The target is the DNA mimic protein DMP19 C-terminal domain-containing protein from Bacteroidaceae.

Target sequence: MNALDNILEKIPYLSADDIIQTLGEEMYKGKDKDFPELDKLGNYPNFIQDAIYIIEFDTELAMNGIGGVLDNRTACLIPKIIKAFQNIGSNQEADILSQIYVINQTSPWSNEIETLGKSFYLYTDFDIWSLLETYVEQEKNKYIANTHLNRP

Starting binder: MTEEELFLLAFKIRREFKVPFGVGFILQAYFMLKEGNKDSEISVEFLEFYEKHKDKIDELEKELEKEIEEEEK

Structure prediction before any mutation:
Amino acid sequence: MNALDNILEKIPYLSADDIIQTLGEEMYKGKDKDFPELDKLGNYPNFIQDAIYIIEFDTELAMNGIGGVLDNRTACLIPKIIKAFQNIGSNQEADILSQIYVINQTSPWSNEIETLGKSFYLYTDFDIWSLLETYVEQEKNKYIANTHLNRP
Amino acid sequence: MTEEELFLLAFKIRREFKVPFGVGFILQAYFMLKEGNKDSEISVEFLEFYEKHKDKIDELEKELEKEIEEEEK
């Protein structure tokens, strides 16, 4: 049982903010890290996957810009990150990243990618974390209710 | 510190102070202030937060560096 499995067991007792905070801390814990590979999350609840993808995008964008997002370990996650933005209600970020994704396939390193990349929430007054927290709270409550309904 | 260690530090800052900022904003502001870039696009709200809590933030950074050194032994 890895750290993510432990978080799932605690969902009924954690606020949405605590879930997001604990995910981030376990993702970046260092030598004691016991967290699944980010491209192998398919069996976990969708809202947990979405939170993980937003966290990884957020830290990578902040550290290394859009170039890092496209070159580093987020590179293989872009379609999942786009879907995560859609799911939390940030269609603007989903559209920006979708455009960048298409352009990068034919014109990597283009100035258009850099220009679009500066439209992300990180470079504006848009509060992506409030959207994420609201989404996680709503999905957590659905998850808890569904678990009660599906007990054998 | 490595990138992942800095990511963890940013989460520790977020937890300690329950700041209204996301982790990415904390990372950008931390880098810019540590490098002394006063022309940065950092919001006035975050600058005031950082200056108010600078000593405690520096303490958290030193605690994390100490933990990393102990784990490497």

All structures and binding outcomes here are computed predictions, not measurements.

Q: Would the starting binder bind better or worse after G24E, F25L and F31Y?

A: Far worse, the prediction says. In the starting binder, Gly24 makes a backbone hydrogen bond to target Asp58, while Phe25 and Phe31 rest on target Leu122 and Met63. The variant has no reliable pose, perhaps because glutamate crowds and repels Asp58, though no swap is tested alone.

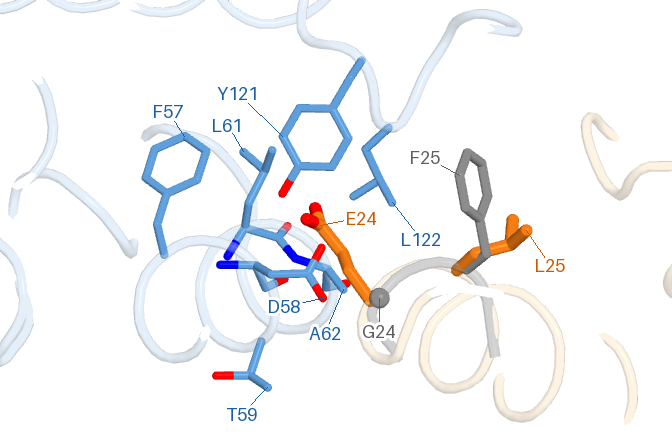
G24E and F25L overlaid on the earlier pose near target Asp58 and Leu122, with old side chains gray, new ones orange and target residues blue. In every panel, a dashed line is a polar contact in that particular model; the text counts only contacts that most of the models share.

Q: Is binding stronger or weaker with L8E, F11V, F25L and Q28L?

A: Much weaker, as modelled, with no convincing placement. Binder Phe11 normally lies against target Gln21, Gly24, Tyr28, Ile55 and Trp129, a site valine probably cannot fill. L8E also puts an acid where leucine meets target Glu25.

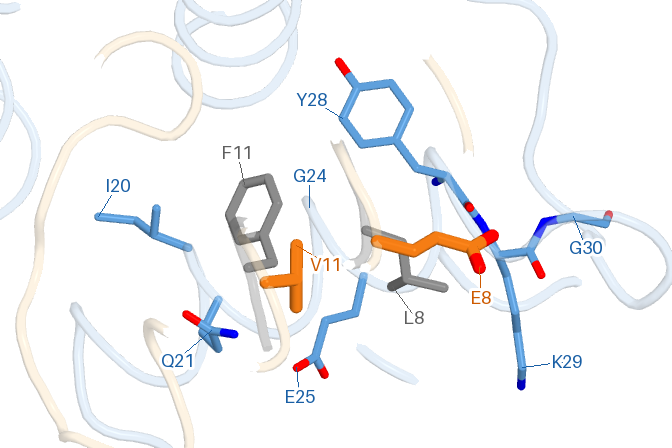
F11V and L8E overlaid on the earlier pose near target Gln21, Glu25 and Tyr28.

Q: Would L6M, F7L and E71R be a step backward?

A: Yes, predicted binding worsens. Binder Met6 and Leu7 keep the old contacts, and Arg71 replaces a like-charge encounter with target Asp32 with a salt bridge. However, binder Gln28 and Phe31 lose target Leu122 and Met63, which may outweigh that gain.

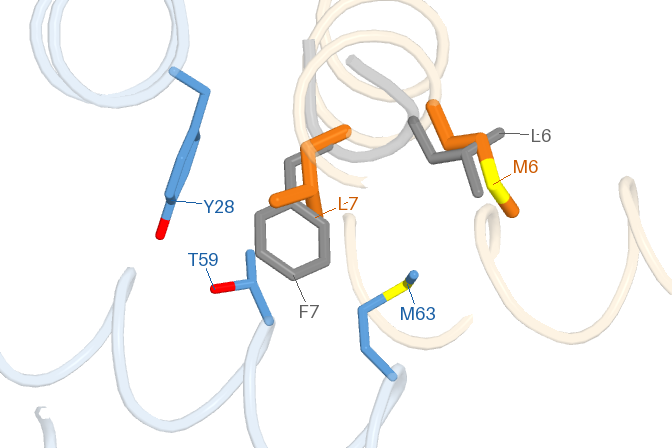
F7L and L6M beside target Tyr28, Thr59 and Met63.

Q: Is the design with F11K, R14G, L27Y and Q28L an improvement or a regression?

A: A large predicted regression, without a trustworthy pose. Lysine brings charge to binder Phe11's largely nonpolar site, and glycine cannot make binder Arg14's salt bridge to target Asp17. Either could contribute.

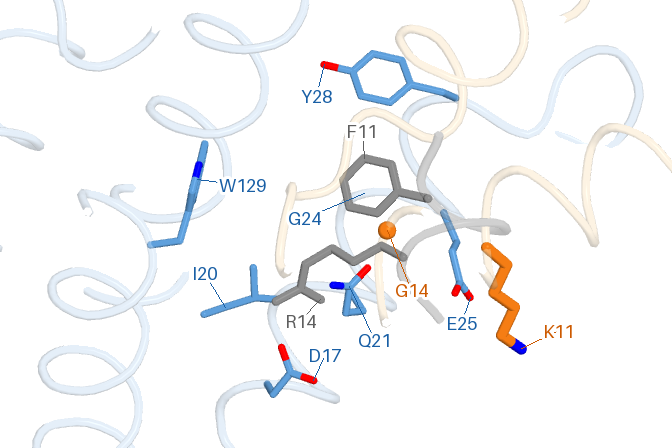
F11K and R14G with target Asp17, Gln21 and Trp129.

Q: What happens to affinity with E3T, F7S, V23W and L27S?

A: Predicted affinity falls. Binder Trp23 adds target Ile20, but Thr3 loses the hydrogen bond to target Asn64. Binder Ser7 gives up target Thr59 and Met63, and binder Ser27 only grazes Met63, suggesting that two small polar residues cover this patch poorly.

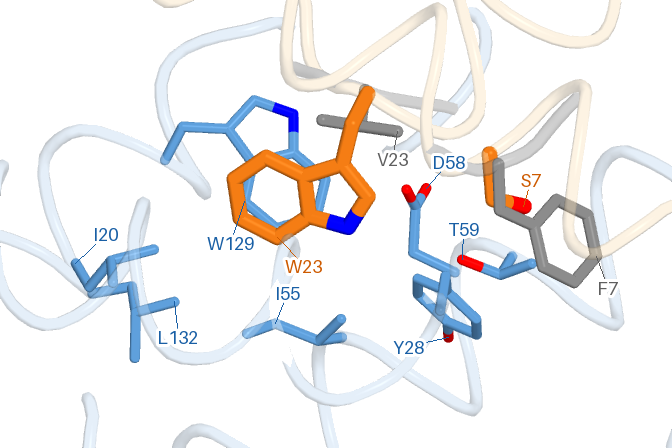
V23W and F7S near target Ile20, Tyr28 and Trp129.

Q: Would the binder bind better or worse after F7I, R15K and L27A?

A: Better, by prediction, so this design replaces the start as the parent on which swaps are made. Binder Ile7 retains target Tyr28, Thr59 and Met63. Binder Ala27 meets Met63 instead of target Thr59 and Ala62, and binder Gln28 gains a hydrogen bond to the Ala62 backbone. Smaller nonpolar side chains may seat the helices better, offsetting lost salt bridges such as binder Arg15's to target Glu25.

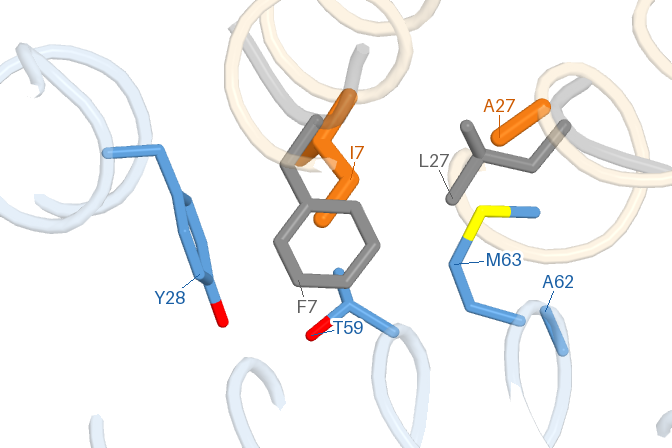
F7I and L27A beside target Tyr28, Thr59, Ala62 and Met63.

Q: Pick the word for binding with L6A, P20S and Q28Y: stronger or weaker?

A: Neither; it is predicted to be about equal, and the parent stays. Binder Tyr28 trades the backbone hydrogen bond for packing across target Ala62 and Met63, while binder Ala6 loses Met63, so the changes may cancel. Binder position 20 has no lasting contact either way.

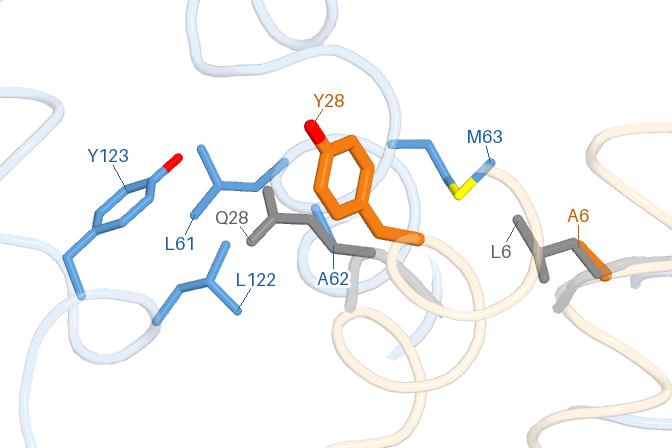
Q28Y and L6A near target Ala62 and Met63.

Q: Would E3N, F11Q and R14Y be a step backward?

A: Yes, modelled binding worsens sharply, and no dependable complex emerges. Likely causes are the loss of binder Phe11's ring and of Arg14's salt bridges to target Asp17 and Glu133.

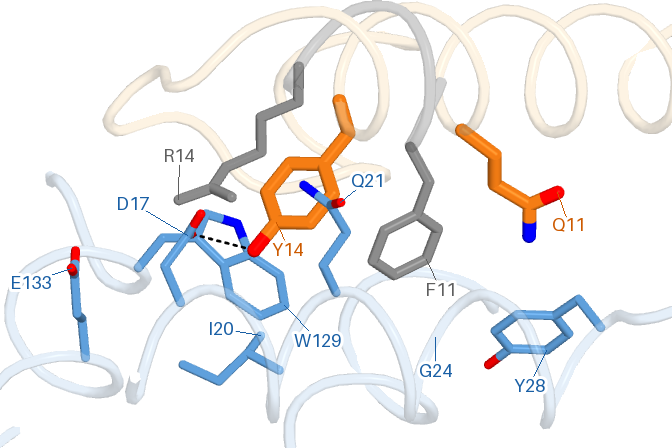
F11Q and R14Y with target Asp17, Tyr28 and Glu133.

Q: Are I7V, R14M and F25I an improvement or a regression over the parent?

A: A large computed regression. The shorter binder Val7 no longer reaches target Met63. Binder Met14 keeps target Trp129 but forfeits the salt bridges, and binder Ile25 meets target Tyr123 instead of Leu122. Binder Phe11 also loses its backbone hydrogen bond to target Gln21, so several losses probably add up.

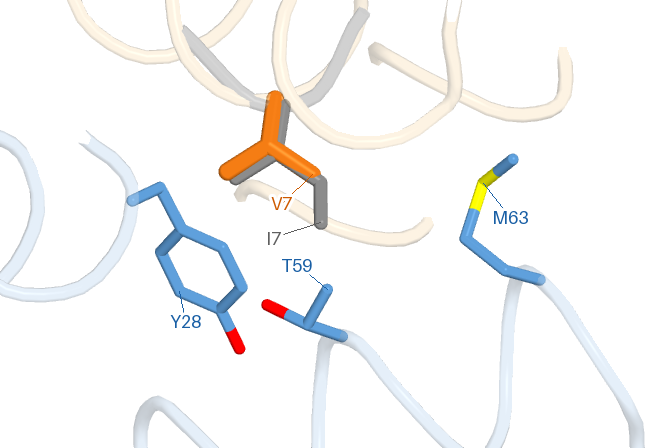
I7V beside target Tyr28, Thr59 and Met63.

Q: What happens to affinity when E4V, L8Y and Q28E are introduced?

A: It is expected to fall. Binder Val4 keeps target Tyr28, and binder Tyr8 adds target Lys29. Binder Glu28, however, loses the hydrogen bond to target Ala62 and only skims the surface, possibly because a charge suits that nonpolar patch poorly.

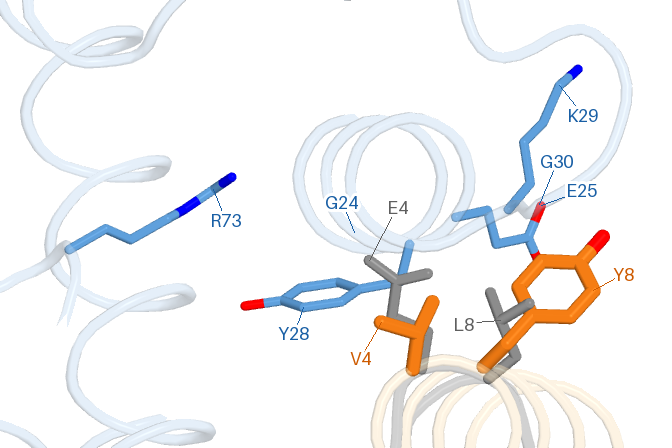
L8Y and E4V near target Glu25, Tyr28 and Lys29.

Q: Would the binder bind better or worse after E3K, Q28Y, M32Q and E71L?

A: Better, as computed, and this becomes the parent. Binder Lys3 exchanges contacts with target Met63 and Asn64 for a salt bridge to target Glu60. Binder Tyr28 covers target Ala62 and Met63, binder Leu71 leans on target Lys29, and binder Gln32 makes no stable contact. Q28Y also appears in the earlier neutral design, so the new charge pair is a plausible contributor, though its effect is not isolated.

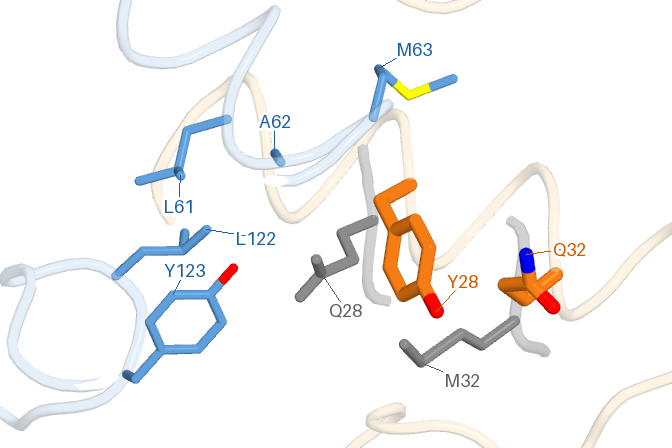
Q28Y and M32Q near target Ala62, Met63 and Leu122.

Q: Is binding stronger or weaker with E4D, K15R, G22P and F25K?

A: Weaker, in the prediction, despite a salt bridge from binder Arg15 to target Asp18. Binder Lys25 loses a glancing touch on target Leu122, and binder Leu71 leaves target Lys29. Pro22 may constrain the binder's loop, but the contacts give no clear cause.

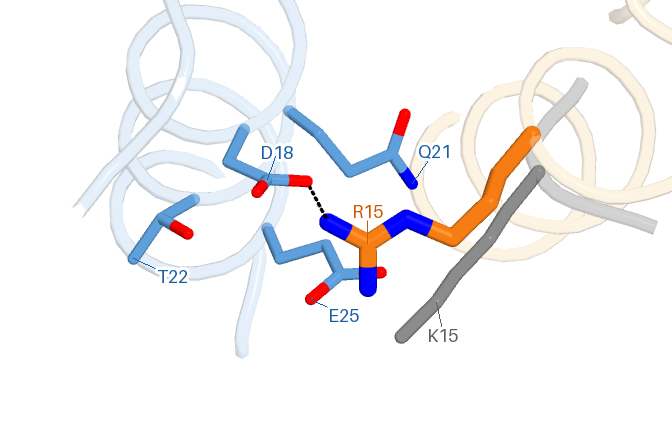
K15R beside target Asp18, Gln21 and Glu25.

Q: Would K3H, F11Q, K15E and V23Q set the binder back?

A: Yes, predicted binding is far worse, and the pose is uncertain. Glutamines replace binder Phe11 and Val23, the latter a partner of target Trp129, probably weakening nonpolar packing. The other swaps remove positive charge facing an acidic surface.

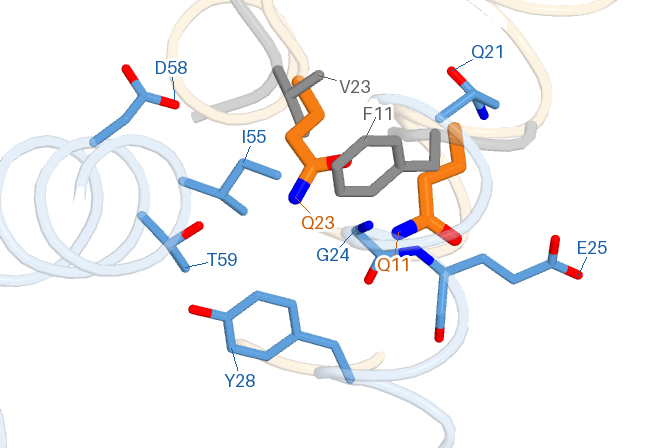
F11Q and V23Q with target Tyr28, Ile55 and Asp58.

Q: Is the design with K3G, L8F, F11M and F25Y an improvement or a regression?

A: A severe regression in modelled binding, with no credible placement. Binder Gly3 cannot bridge to target Glu60. Methionine keeps binder position 11 nonpolar, hinting that the ring's shape matters too, although the accompanying swaps cloud this.

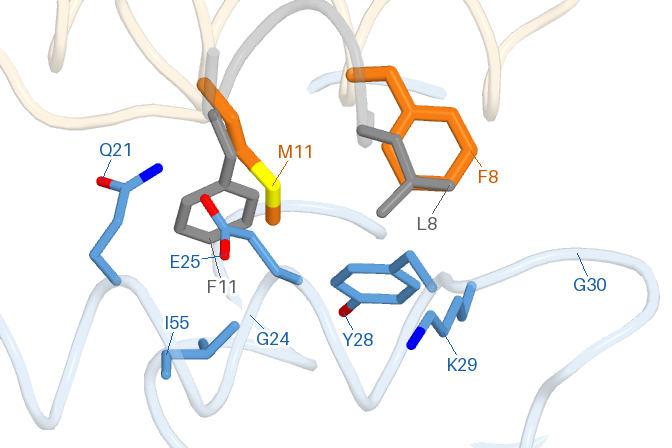
F11M and L8F near target Gly24, Tyr28 and Ile55.

Q: What happens to affinity with V19L, E48K and E61K?

A: Computed affinity drops. These binder positions, in a loop and the third helix, have no sustained target contact before or after, so contacts do not explain the result.

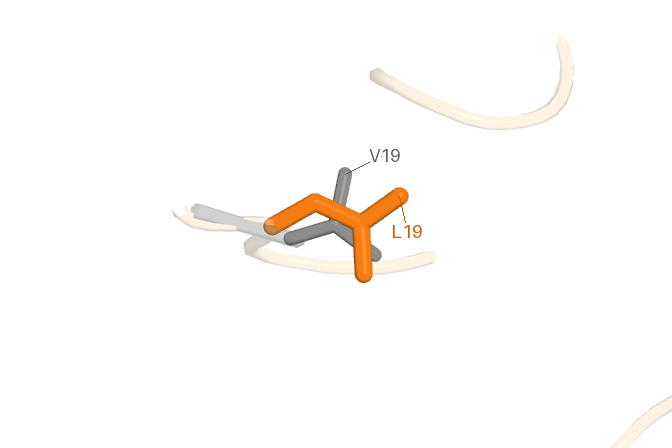
V19L, with no target residue near enough to draw.

Q: Would the binder bind better or worse after K15E, V23N, F25Y and L71E?

A: Far worse, by prediction, with no well-defined complex. In the parent, Lys15, Val23 and Leu71 rest against target Gln21, Trp129 and Lys29, respectively. Asparagine may suit the tryptophan poorly, and binder Glu15 may repel nearby target acids.

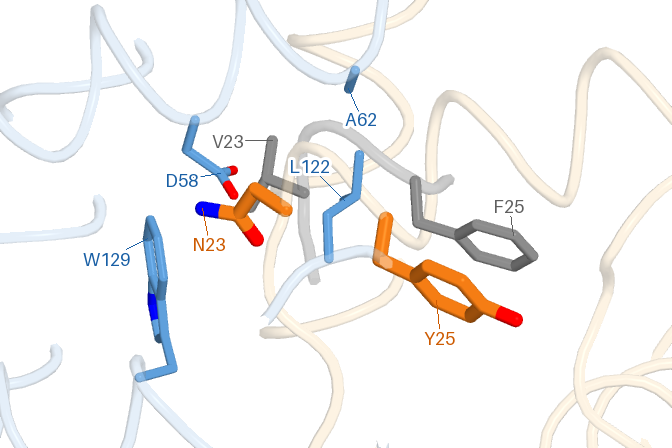
V23N and F25Y near target Leu122 and Trp129.

Q: Is binding stronger or weaker with K3L, L6Y, K12Y and R14D?

A: Weaker, as modelled. Binder Leu3 and Tyr12 gain packing against target Met63 and Glu25, but the salt bridges to target Glu60 and Asp17 vanish, and binder Val23 leaves target Trp129. The added packing apparently cannot compensate.

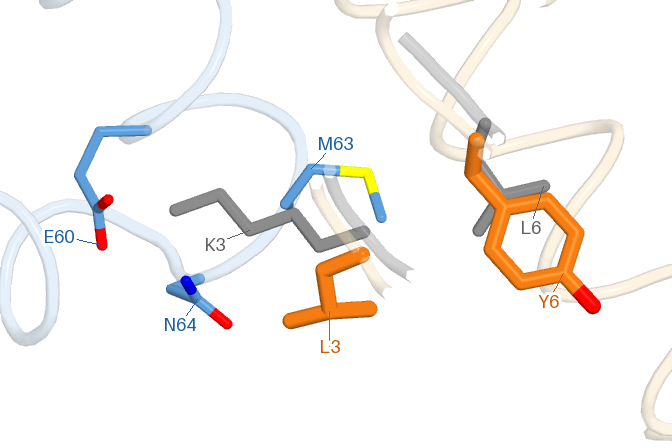
K3L and L6Y beside target Glu60, Met63 and Asn64.

The best design overall carries E3K, F7I, R15K, L27A, Q28Y, M32Q and E71L, and is predicted to bind far better than the start.

Final binder: MTKEELILLAFKIRKEFKVPFGVGFIAYAYFQLKEGNKDSEISVEFLEFYEKHKDKIDELEKELEKEIEELEK

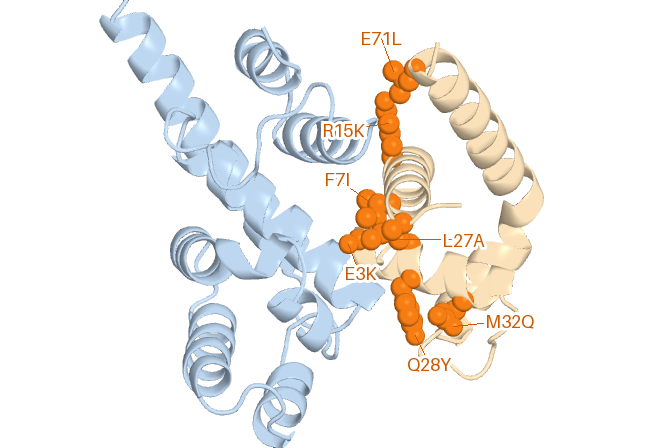
The final complex, with the target pale blue, the binder pale orange and side chains changed from the start as orange spheres.

Q: What does this target want from a binder?

A: On the binder's first helix, the predictions favor aromatic Phe11 against target Gln21, Gly24, Tyr28 and Ile55, supported by nonpolar Ile7 and Leu8. Positive Lys3 and Arg14 flank these binder residues, pairing with target Glu60 and Asp17. On the second helix, they favor nonpolar Val23 against target Trp129, tiny Gly24 by target Asp58, a small Ala27, and a tyrosine at binder position 28 over target Ala62 and Met63.

They argue against replacing binder Phe11, Arg14 or Phe25, making position 23 polar, shrinking position 7 to valine or serine, and placing acids opposite the target's acids. Because the swaps come in groups, each preference remains an inference.